# An antibody against a retroviral-like aspartic protease: reading the interface

## The target and its site

Our target was a retroviral-like aspartic protease family protein from Chloroflexota, possibly one domain of a longer chain. The site combined a long loop near the N-terminus, neighbouring strands, a short acidic loop and a leucine-bearing turn near the C-terminus.

Target sequence: MTISFEYDSGYPGPAFPVMEISLSNHKGEHLTAVTAYIDTGSDASTIPLAILGQIAARHLDHRWARAIEGTRYAVNTYLVTIHIGSEQLNGIQVIANEHTDEVIIGRDVLNQLHLTLDGLGLTTTISQLDS

Starting antibody Fv: VH: QVQLQQSDAELVKPGASVKISCKASGYTFIGYVMHWVKQKPEQGLEWIGYIIPGSGKTKYNEKFKGKATLTADKSSSTAYMQLNSLTSEDSAVYFCKMGYPDYWGQGTTLTVSS VL: DIVMTQSQKFMSTSLGNRVSVTCKASQNIFNRLAWFQQKPGQSPKTLIYSASNRYSGVPDRFTGSGSGTDFTLTINNVQSEDLAEYFCQQNRKHPQTFGGGTKLEIK

Structure prediction before any mutation:
Amino acid sequence: MTISFEYDSGYPGPAFPVMEISLSNHKGEHLTAVTAYIDTGSDASTIPLAILGQIAARHLDHRWARAIEGTRYAVNTYLVTIHIGSEQLNGIQVIANEHTDEVIIGRDVLNQLHLTLDGLGLTTTISQLDS
Amino acid sequence: QVQLQQSDAELVKPGASVKISCKASGYTFIGYVMHWVKQKPEQGLEWIGYIIPGSGKTKYNEKFKGKATLTADKSSSTAYMQLNSLTSEDSAVYFCKMGYPDYWGQGTTLTVSS
Amino acid sequence: DIVMTQSQKFMSTSLGNRVSVTCKASQNIFNRLAWFQQKPGQSPKTLIYSASNRYSGVPDRFTGSGSGTDFTLTINNVQSEDLAEYFCQQNRKHPQTFGGGTKLEIK
């Protein structure tokens, strides 16, 4: 079983690979559907603080992250459940994004998926394993 | 600087075909989708389709299948739209557009008149 | 096909006022919506992408809001150069579709 999504061809720059997901708190409550931007270069997934508040996500802790220039800064992490098609990824520790309204899905989620980024067809495909 | 330069206005007779060009400069042509849009003053904007210049693959609005054919020449960084079996309903301004901001061609006016 | 409806075909306002242009999708398009400005005799110009993000060089008096099916372009402190037609467009599903447009007149 596969799910496919058209890249966002209205995004500035080359068309951006996306997937459609739903976010909820760790109990599966307050489900919110969003477009998520796929970023294989990100270690962790990042969710706008406004959305984390909307789903009443549980704050977990402060962590230190490193900017490109090497300086450290604190980030807040939250516990969410990510719903992709019929799949449910529980207990994902995401970073709060306090600067933009974009949902970014990084390798913490992407490495749990079998996905294809078809740049010649501008299509994201997620293959779901049976059972 | 990104620029999309379209071919000149066309005056053609019903039943003819026309090929509108869109020459791109200032960016990596094969890295961006090229859209085509039709505009009539009283009917608004219609998406015709797009071409992916790197692969040559196309996506069409069903309304324009058989009417429009989208192609691209990578060596000249030029996209083309051929319109076939022209009628007065095809009289419009046609735009090419890349997906990056504010990069629309200047438009090509097509007039189909007997 | 996803139908994009701009129920206000014409709007008239005065300089300095705030106006809101609305756009409704016939089905959920998430944030996959752009706003365009077209001045008479010119090509369209993109103002907003992904429902709420301004393109580079767009004045901050233009703001986009909404998600799902209901979207709004708000123009604060309307200026004389804002005389134009405004269109929404969805790109969630093909065919990509435009709203019918809203012409803004300034008294």
């Amino acid at each position: 079983m596969t799910i496919s999504f058209e890249y966002d061809s209205g995004y500035p720059g080359p068309a951006f690979p996306v997937m459609e997901i739903s976010l909820s708190n760790h109990k599966g409550e307050h489900l919110t559907a969003v477009t998520a931007y796929i970023d294989t270069g990100s270690d962790a997934s990042t969710i706008p603080l406004a959305i984390l508040g909307q789903i009443a996500a549980r704050h977990l802790d402060h962590r230190w992250a490193r900017a490109i220039e090497g300086t450290r800064y604190a980030v807040n992490t939250y516990l969410v459940t990510i719903h992709i098609g019929s799949e449910q990824l529980n207990g994902i520790q995401v970073i709060a994004n306090e600067h933009t309204d974009e949902v970014i899905i990084g390798r913490d989620v992407l490495n749990q998926l079998h996905l294809t980024l078809d740049g010649l067809g501008l299509t994201t495909t997620i293959s779901q394993l049976d059972s | 600087q990104v620029q999309l330069q379209q071919s000149d206005a066309e005056l053609v007779k019903p039943g003819a075909s026309v090929k509108i060009s869109c020459k791109a400069s200032g960016y990596t042509f094969i890295g961006y989708v090229m859209h085509w849009v039709k505009q009539k003053p009283e009917q608004g904007l219609e998406w015709i389709g797009y071409i992916i210049p790197g692969s040559g693959k196309t996506k069409y609005n069903e309304k324009f299948k058989g009417k429009a054919t989208l192609t691209a020449d990578k060596s000249s960084s030029t996209a083309y739209m051929q319109l076939n079996s022209l009628t007065s309903e095809d009289s419009a301004v046609y735009f090419c557009k890349m997906g990056y901001p504010d990069y629309w061609g200047q438009g090509t006016t097509l007039t189909v008149s007997s | 096909d996803i139908v994009m409806t701009q129920s206000q075909k014409f709007m008239s306002t005065s300089l300095g006022n705030r106006v809101s242009v609305t756009c409704k999708a016939s089905q959920n398009i998430f944030n996959r919506l752009a706003w365009f400005q077209q001045k008479p005799g010119q090509s369209p110009k993109t103002l907003i992408y992904s429902a709420s993000n301004r393109y580079s060089g767009v004045p901050d008096r233009f703001t986009g809001s909404g998600s799902g099916t209901d979207f709004t372009l708000t123009i604060n402190n309307v200026q004389s150069e804002d005389l134009a037609e405004y269109f929404c467009q969805q790109n969630r599903k093909h065919p990509q579709t435009f709203g019918g447009g809203t012409k803004l007149e300034i008294k």

All the structures and outcomes here came from prediction, and none was confirmed by experiment. Antibody residues carry H: or L: for the heavy or light chain, while target residues have no prefix. Numbering runs sequentially along each chain, without an antibody scheme.

At the outset, the heavy chain lay against Pro12, Gly13, Pro14 and the turn around Leu122. The light chain reached Asp8, Glu20, Thr35, Tyr37 and Asp101. A script chose the mutations, and each trial was compared with the current lead, initially this starting design.

## The light-chain loops and CDR-H3

Trial 1 combined L:Asn31Gln, L:Tyr55Arg and L:Asn91Ile, and predicted binding was reduced. These positions spanned all three light-chain CDRs. L:Asn31 had hydrogen-bonded to Thr35, L:Tyr55 had rested against Pro12, and L:Asn91 had hydrogen-bonded to Asp8. Isoleucine cannot make that last bond with its side chain, but the variant could not be placed reliably, so no single cause emerged.

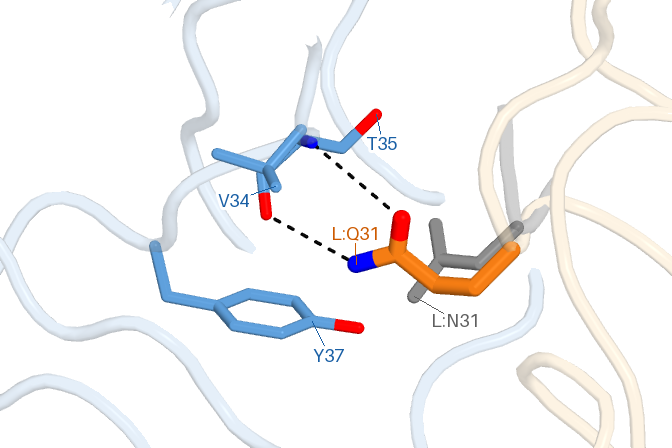
L:Asn31Gln near Val34, Thr35 and Tyr37, with the old side chain in gray, the new one in orange and target residues in blue. In every panel, a dashed line is a polar contact in that particular model; the text goes by what most predictions agree on, which may be fewer bonds.

Trial 2 paired L:Tyr55Leu with L:Arg92His and lowered predicted binding. L:Arg92, in CDR-L3, had formed a salt bridge with Glu20. Histidine is shorter and mostly neutral, so it was probably a poor substitute, though the Pro12 contact had also lost its aromatic ring. The pose was too uncertain to tell us more.

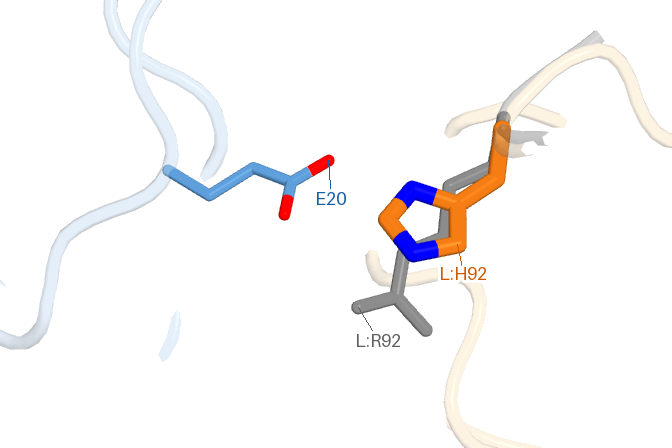
L:Arg92His beside Glu20.

Trial 3 made one mutation in CDR-H3, H:Gly99Ser, and predicted binding improved. Glycine had only grazed Ser9 and Tyr11. Serine settled against Gly10 and hydrogen-bonded to the backbone of Tyr11, suggesting that a small hydroxyl suited this loop's exposed backbone. The variant became the current lead.

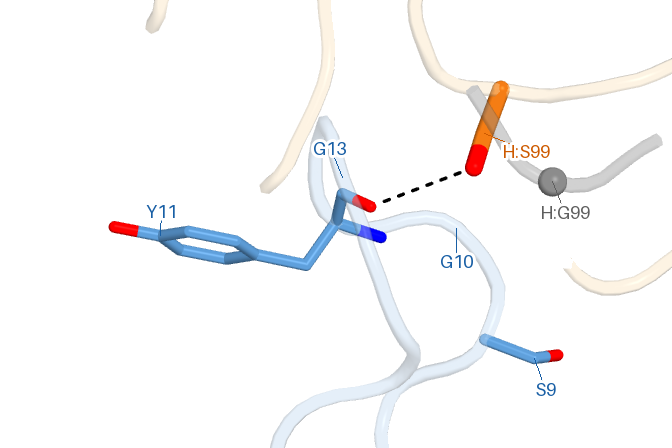
H:Gly99Ser with Ser9, Gly10, Tyr11 and Gly13.

## The light chain and the acidic patches

With L:Ser50Arg and L:Gln96Phe in trial 4, predicted binding fell sharply. L:Ser50, in CDR-L2, had hydrogen-bonded to Tyr37, and L:Gln96, in CDR-L3, to Ser9. Both replacements were bulkier, but without a trustworthy pose their contacts remained unknown.

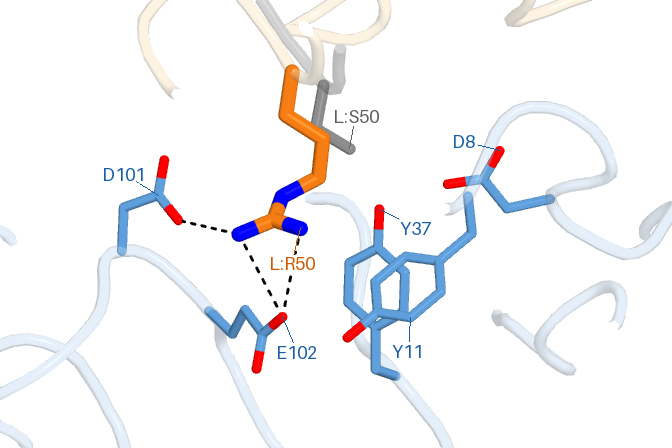
L:Ser50Arg among Asp8, Tyr11, Tyr37, Asp101 and Glu102.

Trial 5 joined H:Tyr100Ser to L:Ser50Arg, and predicted binding was greatly reduced. The arginine lay against Tyr11 and Tyr37 and formed salt bridges with Asp101 and Glu102, while L:Asn53 gained a hydrogen bond to Asp101. In CDR-H3, however, tyrosine's contact with Gly13 gave way to a serine that scarcely reached the loop. L:Asn31 also lost Thr35, L:Tyr49 lost Tyr11, and H:Lys59 lost its bond to the Gly121 backbone. Those losses may have outweighed the new charge pairing.

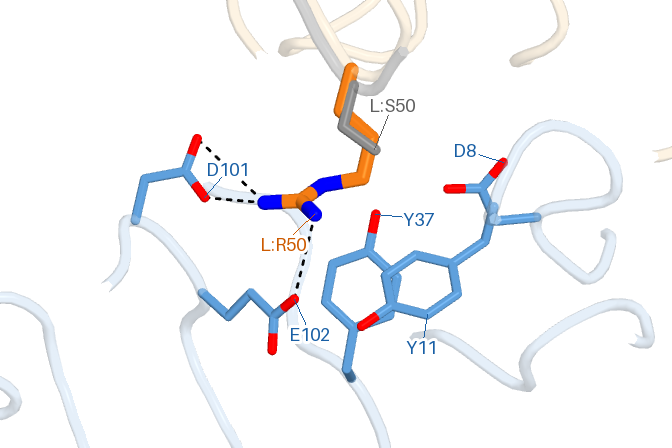
L:Ser50Arg with Tyr11, Tyr37, Asp101 and Glu102.

L:Phe30Arg and L:Asn53His, in trial 6, brought a large drop in predicted binding. L:Phe30, in CDR-L1, had covered Glu20, Ala33 and Val34, whereas L:Asn53, in CDR-L2, had only brushed the acidic loop. Losing the ring over a partly nonpolar patch was a plausible cost, but no dependable pose or single mutant tested that idea.

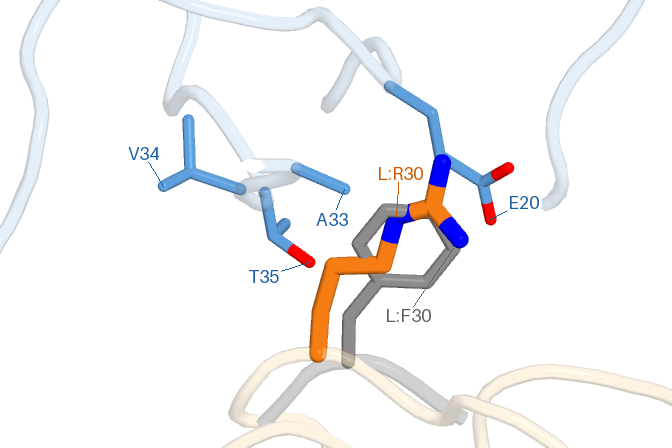
L:Phe30Arg beside Glu20, Ala33, Val34 and Thr35.

Trial 7 tested L:Arg32Glu alone, and predicted binding was much reduced. This CDR-L1 arginine had hydrogen-bonded to the backbone of Glu6 and Tyr7 and leaned on Asp8. The variant had no reliable pose. Glutamate probably removed the hydrogen-bond donors while bringing negative charge into an already acidic area.

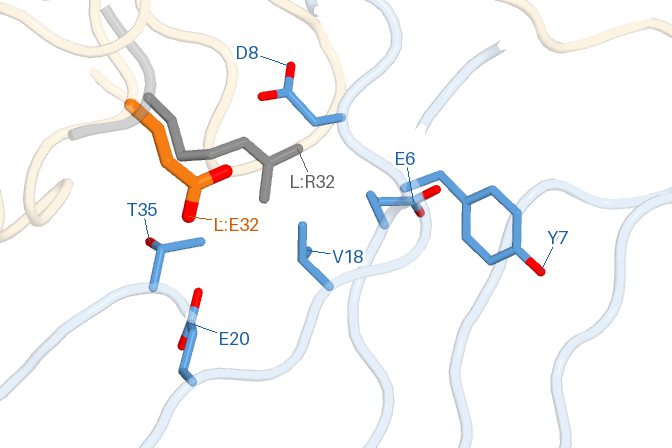
L:Arg32Glu laid onto the earlier design's pose, near Glu6, Tyr7, Asp8 and Glu20.

Trial 8 combined H:Tyr100Ser, L:Ser50Arg and L:Gln96Phe, and predicted binding was reduced. This time H:Ser100 hydrogen-bonded to the backbone of Gly10 and Tyr11, and L:Arg50 bonded to Tyr37 as well as the acidic pair. L:Phe96 gave up the Ser9 bond and found no lasting partner. H:Tyr50 traded its Leu122 contact for a bond to Glu6, and the bonds to Thr35 and Gly121 disappeared again. The loss was milder than in trials 4 and 5, so these mutations apparently depended on one another.

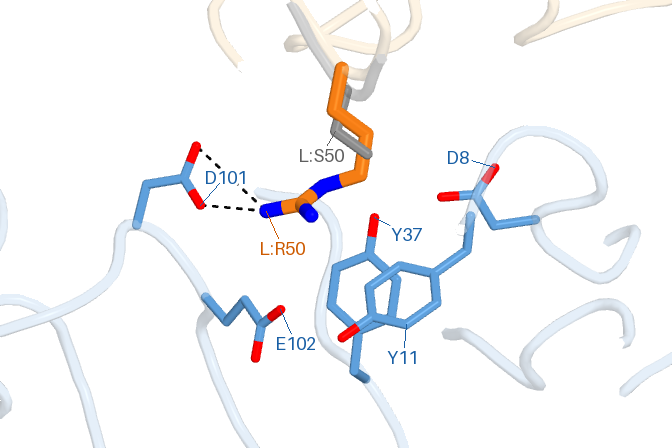
L:Ser50Arg near Asp8, Tyr11, Tyr37, Asp101 and Glu102.

Trial 9 combined H:Tyr100Ser, L:Asn31Lys and L:Ser50Arg, and predicted binding improved. L:Lys31 exchanged the Thr35 hydrogen bond for a salt bridge with Asp101, joining L:Arg50, which engaged Asp101, Glu102 and Tyr37. H:Ser100 hydrogen-bonded to the Gly10 backbone, and its own backbone bonded to that of Gly13. L:Phe30 gained contact with Thr35, although L:Tyr49 lost Tyr11, L:Ser52 lost Asp101 and L:Tyr55 lost Pro12.

Notice that only L:Asn31Lys separated this design from trial 5. In that background the lysine made the difference, perhaps by securing the light chain against the acidic loop. All three mutations entered the current lead.

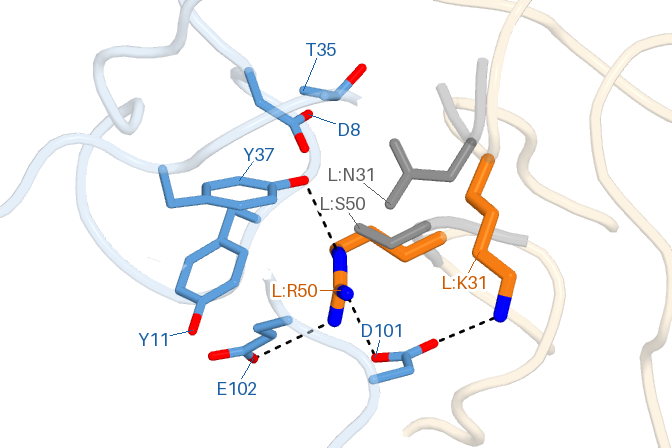
L:Ser50Arg and L:Asn31Lys with Thr35, Tyr37, Asp101 and Glu102.

## The light chain along the N-terminal loop

In trial 10, the framework mutation L:Tyr49Gln cut predicted binding steeply. Tyrosine had rested on Pro12, and glutamine met Gly10 instead. H:Ser100 lost its close fit against Gly10, L:Phe30 left Thr35, and L:Arg50 lost its bridge to Asp101. Aromatic rings stack well on proline, and this one may have helped position the surrounding loops.

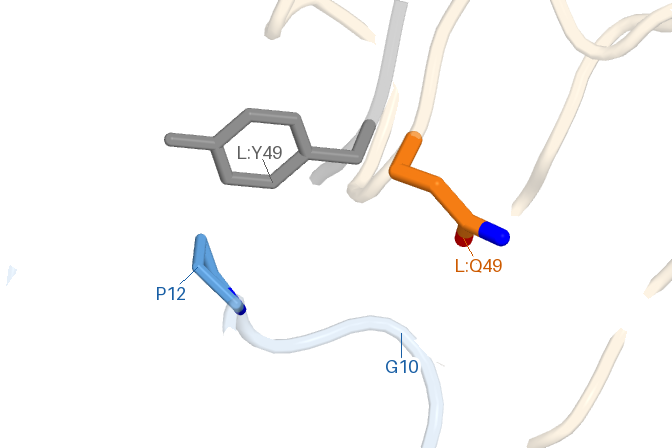
L:Tyr49Gln beside Gly10 and Pro12.

Trial 11 introduced L:Arg32Tyr and L:Arg92Tyr, and predicted binding was strongly reduced. The arginines had held the Glu6 and Tyr7 backbone and the Glu20 side chain, respectively. No credible pose emerged, but the result fitted trials 2 and 7 in suggesting that this acidic edge preferred long, positive side chains.

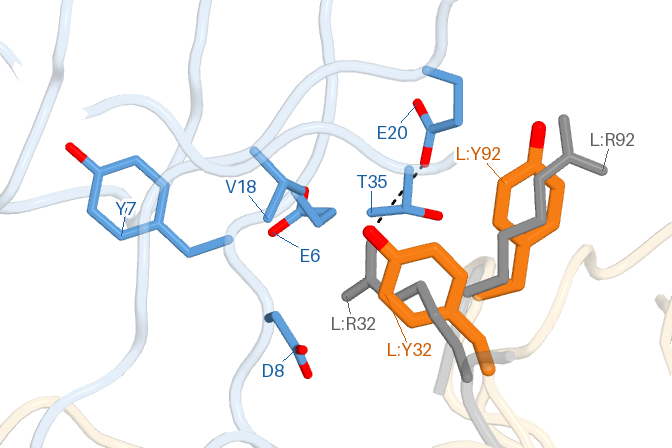
L:Arg32Tyr and L:Arg92Tyr near Glu6, Tyr7, Asp8 and Glu20.

L:Tyr49Ile, in trial 12, caused a large reduction in predicted binding. Isoleucine still touched Pro12, yet H:Lys59 lost its hydrogen bonds to the Gly121 backbone and Thr123. The local contacts did not explain that distant effect. With both a polar and an aliphatic replacement faring poorly, tyrosine's shape seemed to matter.

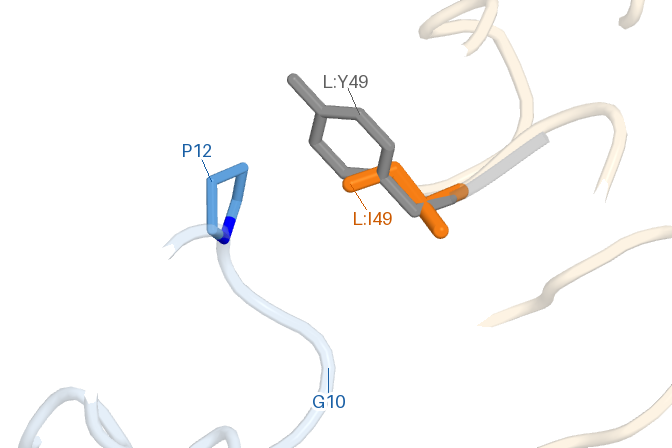
L:Tyr49Ile beside Gly10 and Pro12.

## The heavy-chain loops and CDR-L3

Trial 13 changed CDR-H1 with H:Gly31Thr and H:Val33Ile, and predicted binding improved. Glycine had hardly reached Pro14, whereas threonine lay against it. Valine had by then only skimmed Ser9, Ala15 and Leu122, whereas isoleucine made firm contact with Leu122. L:Phe30 lost Thr35. The added bulk probably filled gaps over nonpolar surface, though neither mutation was tested alone. Both joined the current lead.

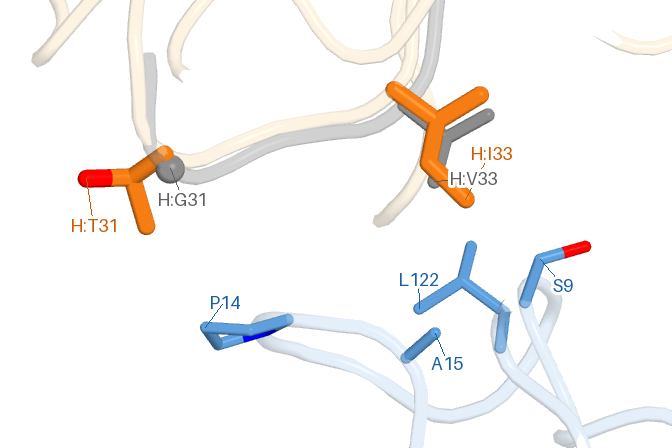
H:Val33Ile and H:Gly31Thr with Ser9, Pro14, Ala15 and Leu122.

Trial 14 combined the reversion H:Ser100Tyr with L:Asn91Gly, and predicted binding dropped substantially. Tyrosine covered Pro12 and Gly13 but lacked serine's bonds to the loop backbone, and glycine gave up the Asp8 bond. H:Ile52 gained Leu120, while H:Lys59 let go of Gly121. Either mutation could have driven the loss.

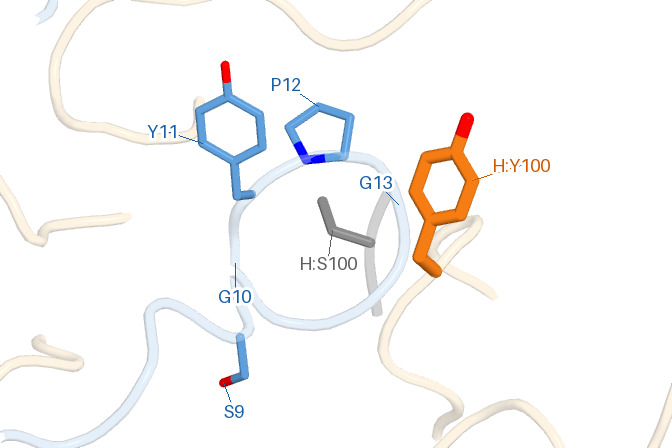
H:Ser100Tyr along Ser9, Gly10, Tyr11, Pro12 and Gly13.

## What this target wants

The best design came from trial 13 and carried H:Gly31Thr, H:Val33Ile, H:Gly99Ser, H:Tyr100Ser, L:Asn31Lys and L:Ser50Arg. Its predicted binding was greatly improved over the start, with moderate confidence in the modelled interface.

Final design: VH: QVQLQQSDAELVKPGASVKISCKASGYTFITYIMHWVKQKPEQGLEWIGYIIPGSGKTKYNEKFKGKATLTADKSSSTAYMQLNSLTSEDSAVYFCKMSSPDYWGQGTTLTVSS VL: DIVMTQSQKFMSTSLGNRVSVTCKASQNIFKRLAWFQQKPGQSPKTLIYRASNRYSGVPDRFTGSGSGTDFTLTINNVQSEDLAEYFCQQNRKHPQTFGGGTKLEIK

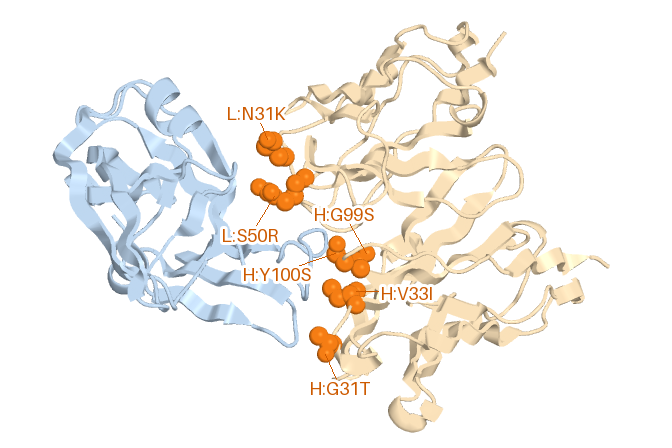
The final complex, with the target in pale blue, the binder in pale orange and side chains that differ from the start as orange spheres.

The predictions favored positive side chains facing the acidic patches: L:Arg32 by Glu6 and Asp8, L:Arg92 at Glu20, and L:Lys31 with L:Arg50 at Asp101 and Glu102. H:Lys59, never varied, bridged to Glu6.

Along the N-terminal loop, they favored serine at H:99, serine at H:100 when accompanied by L:Lys31 and L:Arg50, and a hydrogen-bonding asparagine at L:91. Nonpolar surfaces were served by L:Tyr49 on Pro12, H:Thr31 and H:Tyr32 on Pro14, L:Phe30 over Ala33 and Val34, and H:Ile33, H:Tyr50 and H:Ile52 around Leu122.

The clearest things to avoid were a negative charge at L:32 and loss of the ring at L:49. The predictions also warned against trusting a salt bridge in isolation, since L:Arg50 appeared in an improved design only when L:Lys31 came with it.